The binder covers two stretches of the surface of regulatory protein RecX from Bacteroidales: a helix bearing tryptophan and methionine, with the loop that follows it, and a helical patch where hydrophobic side chains lie among charged ones. All structures here are computed, as is each judgment of whether binding rises or falls; none has been checked by experiment.

Target sequence: MFRKQPLSKEKALSRLAALCAKAEYCTGDMEDKMRRWGLDAEAIRENIDYLVGHQYIDNVRYCKAFVNDKIACNHWGRRKIEQALWMKHIPESVSAPVLDAVPQEVYVRVLRPLLDAKRPTIKAESDYERQMKLIKFALGRGFDLDEIKLCL

Starting sequence of the 65-residue minibinder: MKEELKEIVEKAESVEVGLDEIFEILKKRYKESGLDYSDEYIRQQAIPLYFKFSLQLRVAKYLNQ

A model of the two together, with the target as the first chain:
């Protein structure tokens, strides 16, 4: 019959620190976890300050790892990565320098095989229609027209 | 409203500016409909709208060349 007690600030911090030993997290991820655990805003802020101050989490470090993973493993262009980082509460002041540092050829190297694999799956009545569908596909994965043109 | 949001995305100087403008429109609309959503919730709704209209505008720009 007893109600489950919210997780204490100290127990939440211990659990979050243990998670950081295994993976990279951003401040947004940790805030979302603590909200689900029932911590109030002041406790969340204090735990975030501790995790950041002791370098358990770092949004720049997280952003670099996230960007590299999404390009290499998920084959995303910049726009799709931007959307995902905004959903994680990472501000443009953090993400833009990281994304600006990615050379265009990194996107081209990922996009070209992706389009080559996609091309035979497209149903189209003309070469123009097929090319249009390829461009829309690549735009939807977050690539820019400049990169797409280099792969066509 | 869709046309208003498209214009905001088209004219925005940055993603942040565009998101702030969409946030204000959504907040006003929700308030007029009697919905008292938190700022955080409204901002989370603005993000996919921004990128949806950004994609539509990029496709339209290609088709007009």

The binder meets the target through its second and third helices. Each variant is made from and compared with the baseline, the best design so far, and all changes are in the binder.

The first variant has V to K at position 15, in helix 2, where valine rests against target W86. It is predicted to bind worse and is dropped. No reliable pose emerges; a charged lysine may be a poor substitute for a small hydrophobic group beside tryptophan.

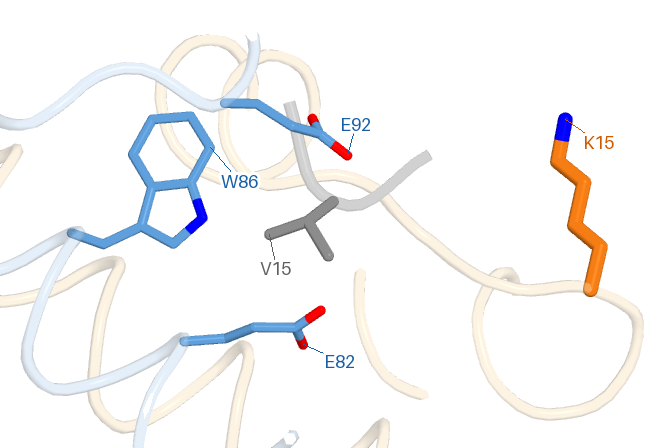
V to K at position 15, overlaid on the earlier pose, with the old side chain gray, the new one orange and target E82, W86 and E92 blue. These views use one predicted model apiece and draw its polar contacts as dashes; a bond that most other predictions lack is treated as absent in the text.

Also in helix 2, E to H at position 16 comes with D to T at position 20. The glutamate touches target W86 and makes a backbone hydrogen bond with E92, despite their like charges; the aspartate has no lasting contact. This variant is predicted to bind far better and becomes the baseline. Histidine lies against target W86, P91 and E92, and threonine hydrogen-bonds to W86. The pose shifts: binder S14 hydrogen-bonds to target E92, binder V15 moves from W86 to R79 and E82, and binder F51 leaves E82 and Q83. Relief of charge repulsion and the new hydrogen bonds probably help, though neither change is tested alone.

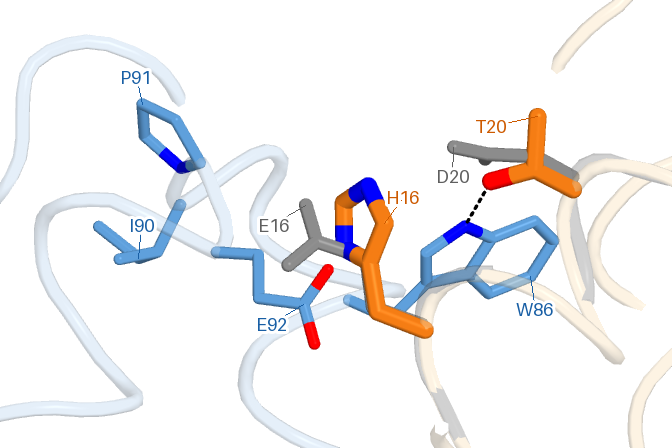
E to H at position 16 and D to T at position 20 near target W86, P91 and E92, with the old binder overlaid on the new pose.

In helix 3, E to I at position 40 replaces a glutamate that touches target M87. Predicted binding is better, and the change joins the baseline. Isoleucine only grazes target D32, so packing explains little; removing a negative charge near that aspartate may be the benefit.

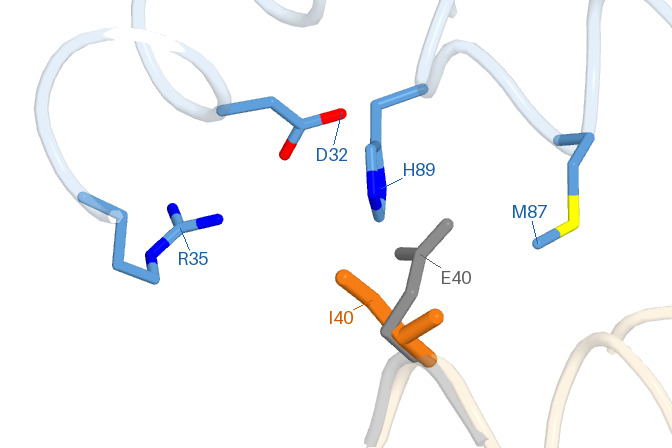
E to I at position 40, with target D32, R35, M87 and H89.

The next variant pairs H to I at position 16 with L to V at position 19. The histidine touches target W86, P91 and E92, and the leucine, one turn along helix 2, touches Q83 and W86. The pair is predicted to bind far worse and is discarded. Its placement is uncertain, but two beta-branched residues, which fork next to the backbone, could strain the helix or fit poorly around W86.

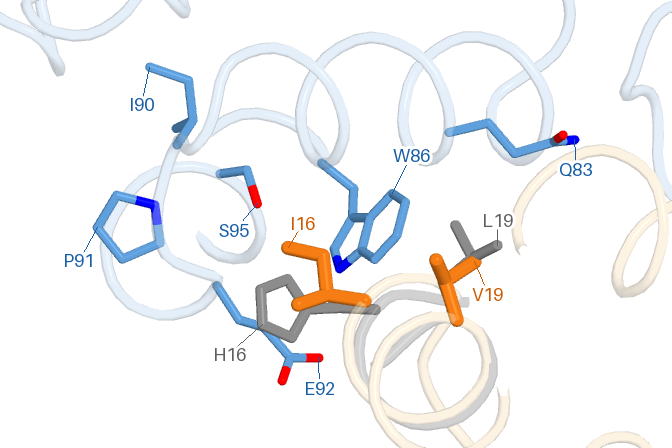
H to I at position 16 and L to V at position 19, overlaid on the earlier pose near target Q83, W86, P91 and E92.

R to M at position 58, in helix 3, removes an arginine that forms a salt bridge with target D144 and lies against L139 and the similarly charged R79. The baseline stays, as the variant is predicted to bind far worse. There is no dependable complex to inspect, but losing the polar link to D144 plausibly outweighs any relief from repulsion.

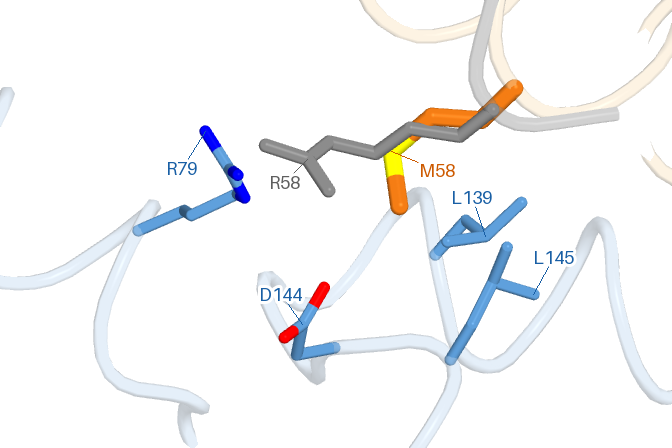
R to M at position 58, with target R79, L139, D144 and L145.

One turn earlier, L to E at position 55 replaces a leucine resting on target L139. This change is predicted to bind better and is carried forward. Glutamate lies against target K136, whose opposite charge may attract it, although no salt bridge is modelled. Nearby adjustments could also contribute: binder F51 trades target G140 for R79 and Q83, and binder R58 settles against D144, while binder V15 loses Q83.

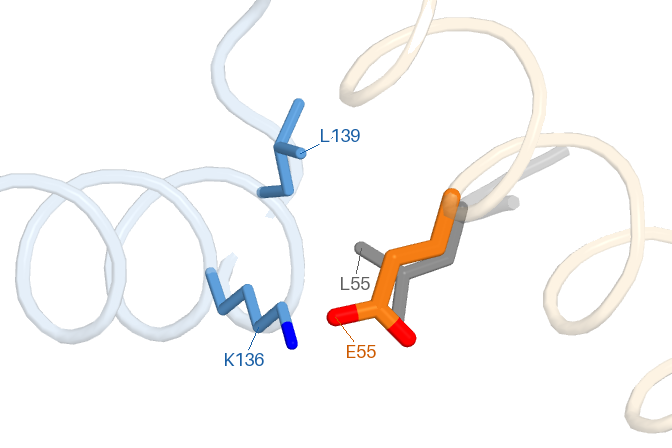
L to E at position 55, with target K136 and L139.

R to Y at position 58 replaces the arginine, now touching target R79, L139 and L145 and salt-bridged to D144. Predicted binding is about the same, so arginine stays. Tyrosine hydrogen-bonds to target R79 and D144 and keeps contact with both leucines, while binder L63 loses target M132. Set beside methionine, this suggests that a polar bond to D144 matters more than positive charge.

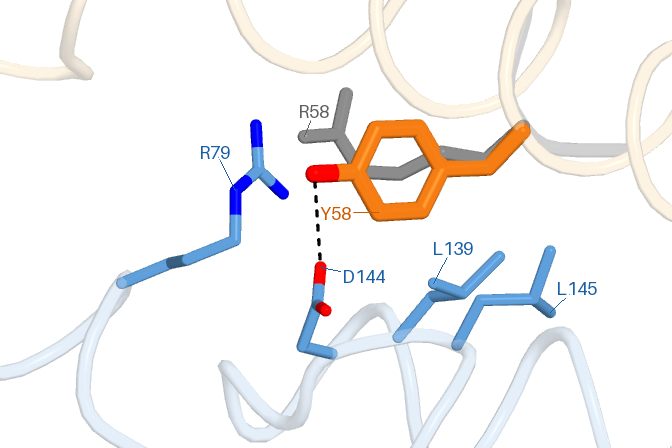
R to Y at position 58, with target R79, L139, D144 and L145.

Near the end of helix 3, Y to L at position 62 removes a tyrosine that hydrogen-bonds to target Q131 and sits among M132, I135, L145 and K149. The variant is predicted to bind worse and is set aside. Leucine reaches only I135, and binder L63 loses target M132. The smaller side chain probably cannot span this patch, and it has no hydroxyl for Q131.

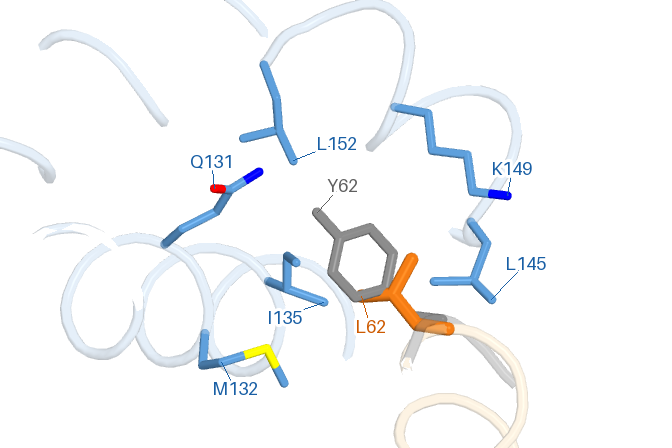
Y to L at position 62, with target Q131, M132, I135, L145 and K149.

R to W at position 43 accompanies F to L at position 51, both in helix 3. The arginine hydrogen-bonds to the backbone of target W86 and lies along W86, M87 and H89; the phenylalanine touches R79 and Q83. Together they give far worse predicted binding, and neither change is kept. The pose is unresolved. Loss of the arginine's hydrogen bond, the bulk of tryptophan or removal of the phenyl ring could each be responsible.

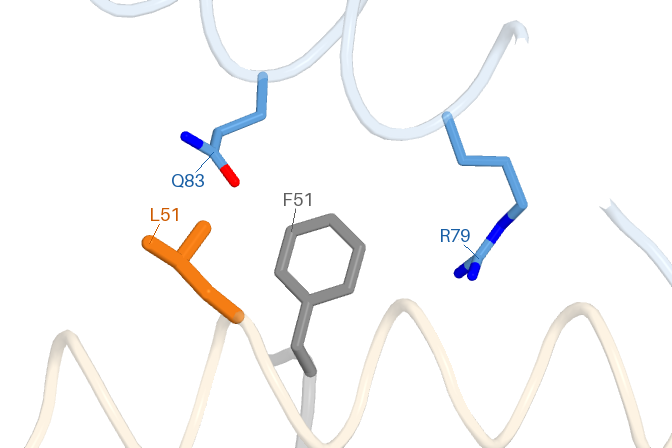
F to L at position 51, overlaid on the earlier pose near target R79 and Q83.

H to Y at position 16 and T to W at position 20 replace the histidine against target W86, P91 and E92 and the threonine that hydrogen-bonds to W86. Predicted to bind far worse, this variant is dropped. It cannot be placed reliably, perhaps because larger rings crowd the space around W86.

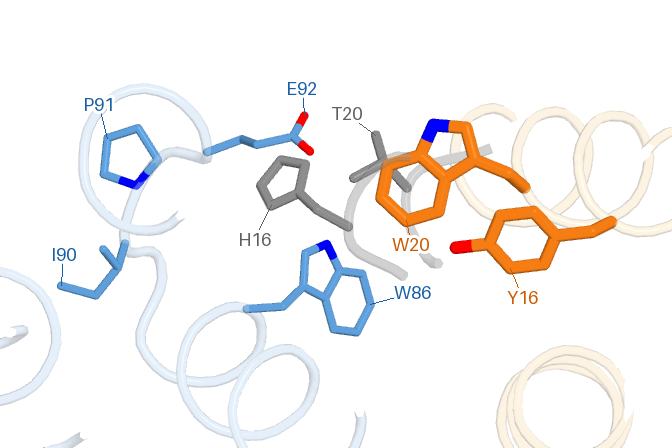
H to Y at position 16 and T to W at position 20, overlaid on the earlier pose near target W86, P91 and E92.

Further along helix 2, F to T at position 23 replaces a ring that touches target W86. The result is predicted to bind far worse, so phenylalanine remains. Threonine makes no lasting contact. Binder V15 returns from target R79 and E82 to W86, binder S14 loses its hydrogen bond to E92, and binder Q44 meets M87 and bonds to its backbone. The ring therefore seems to help hold helix 2 in place.

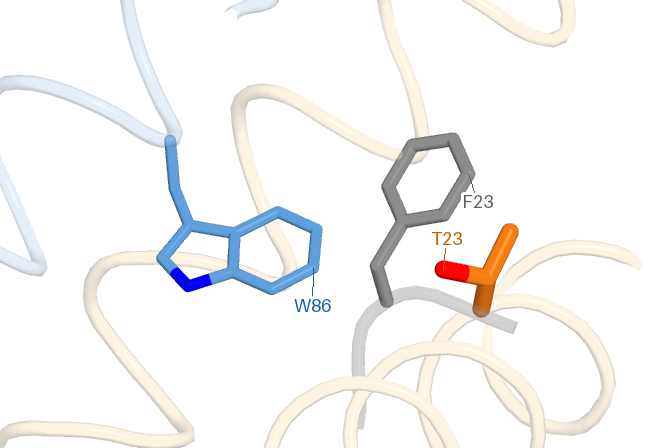
F to T at position 23, with target W86.

Another variant combines R to D at position 58 with Y to D at position 62. The arginine pairs with target D144 and touches R79, L139 and L145; the tyrosine contacts Q131, M132, I135, L145 and K149. Binding is predicted to be far worse, and the baseline stands. No trustworthy pose results. Short acidic side chains would probably leave the hydrophobic patch uncovered and repel D144.

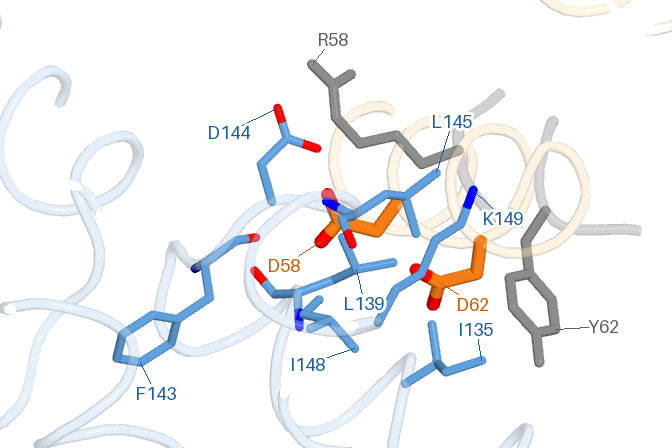
R to D at position 58 and Y to D at position 62, overlaid on the earlier pose near target I135, L139, D144 and L145.

L to I at position 19 comes with Y to L at position 62. The original leucine touches target Q83 and W86, and the tyrosine bonds to Q131 and covers the patch around I135. This variant is predicted to bind far worse and is not kept. Its contacts are uncertain. Since the change at position 62 costs less alone, isoleucine probably adds harm, perhaps through its different branching beside W86.

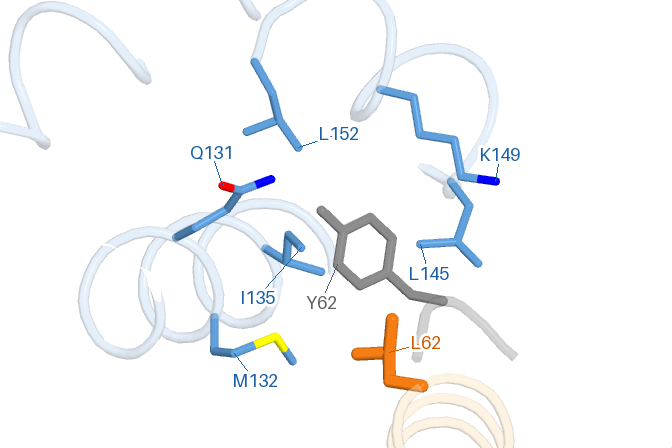
Y to L at position 62, overlaid on the earlier pose near target Q131, M132, I135 and L145.

Toward opposite ends of helix 3 are I to M at position 40, where isoleucine brushes target M87, and L to V at position 63, where leucine rests on Y128 and M132. The variant is predicted to bind about as well as the baseline, which is retained. Both new residues touch those same partners only lightly, and binder V59 loses target M132. These edge positions appear to tolerate some variation.

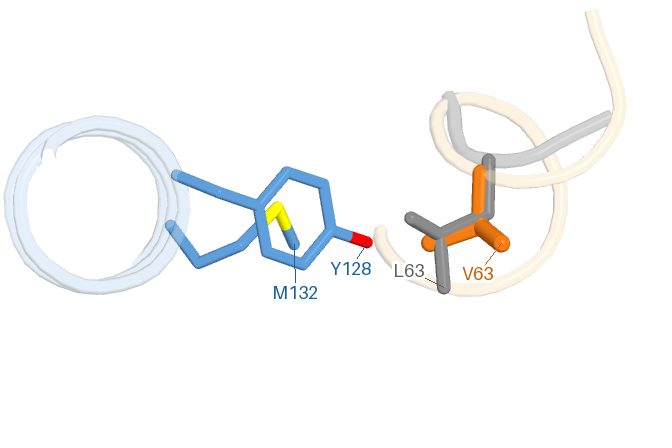
L to V at position 63, with target Y128 and M132.

K to A at position 61 removes a helix 3 lysine lying against target L145, while Q to K at position 65 replaces the terminal glutamine, hydrogen-bonded to target K149. Predicted binding is essentially unchanged, and neither change is adopted. Alanine just reaches L145 and the new lysine finds no stable partner, suggesting that the original contacts contribute little.

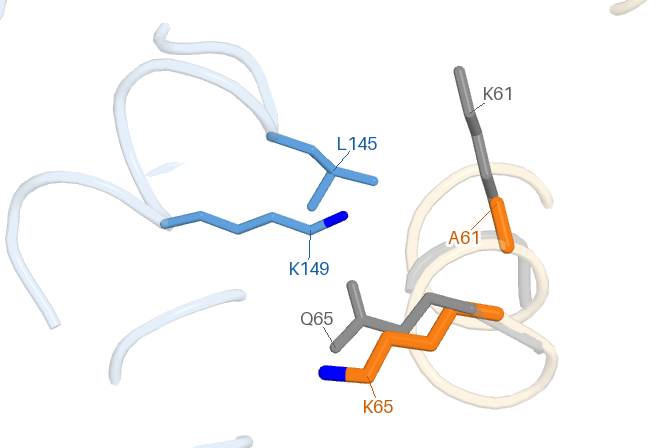
K to A at position 61 and Q to K at position 65, with target L145 and K149.

Back in helix 2, H to S at position 16 is paired with L to F at position 19. The histidine touches target W86, P91 and E92, and the leucine Q83 and W86. The combination is predicted to bind far worse and is discarded. Without a reliable pose the cause is unclear, but serine may leave a gap and phenylalanine may crowd its neighbors.

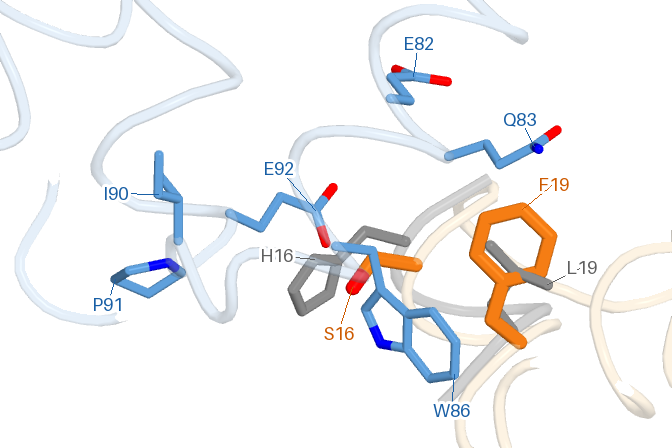
H to S at position 16 and L to F at position 19, with target Q83, W86, P91 and E92.

I to L at position 47 alters a helix 3 residue nestled against target Q83, W86 and M87. The variant is predicted to bind far worse, so isoleucine stays. The new contacts cannot be assigned with confidence. Because these side chains are alike in size and hydrophobicity, shape is the likely issue.

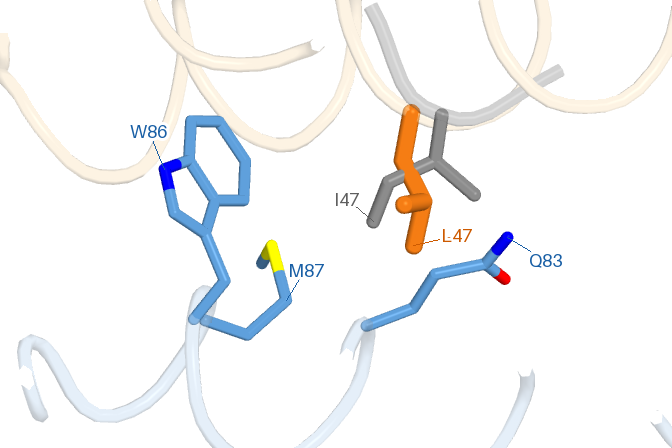
I to L at position 47, with target Q83, W86 and M87.

The best design overall carries E to H at position 16, D to T at position 20, E to I at position 40 and L to E at position 55. It is predicted to bind far better than the starting design, and its interface is modelled with confidence.

Final sequence: MKEELKEIVEKAESVHVGLTEIFEILKKRYKESGLDYSDIYIRQQAIPLYFKFSEQLRVAKYLNQ

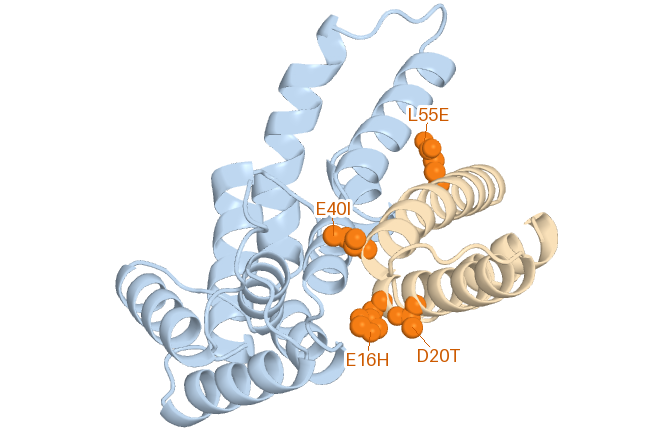
The whole final complex, with the target pale blue, the binder pale orange and side chains that differ from the start as orange spheres.

The predictions favor a binder that fits closely around target W86: histidine at position 16 together with a hydrogen-bonding threonine at 20, leucine at 19, an aromatic ring at 23 and isoleucine at 47. Binder R43 and F51 flank this site and appear worth keeping, though they are only tested together. On the other patch, the predictions favor tyrosine at 62 to span the surface around target I135, and a long hydrogen-bond donor at 58, arginine or tyrosine, to reach target D144. They also prefer glutamate at 55 beside target K136 and an uncharged residue at 40.

Binder positions 61, 63 and 65 seem more forgiving. The changes to avoid, on these predictions, are lysine at 15, loss of the polar link at 58, smaller nonaromatic residues at 23 or 62, and reshaping of the side chains around target W86, even by a swap as modest as isoleucine to leucine.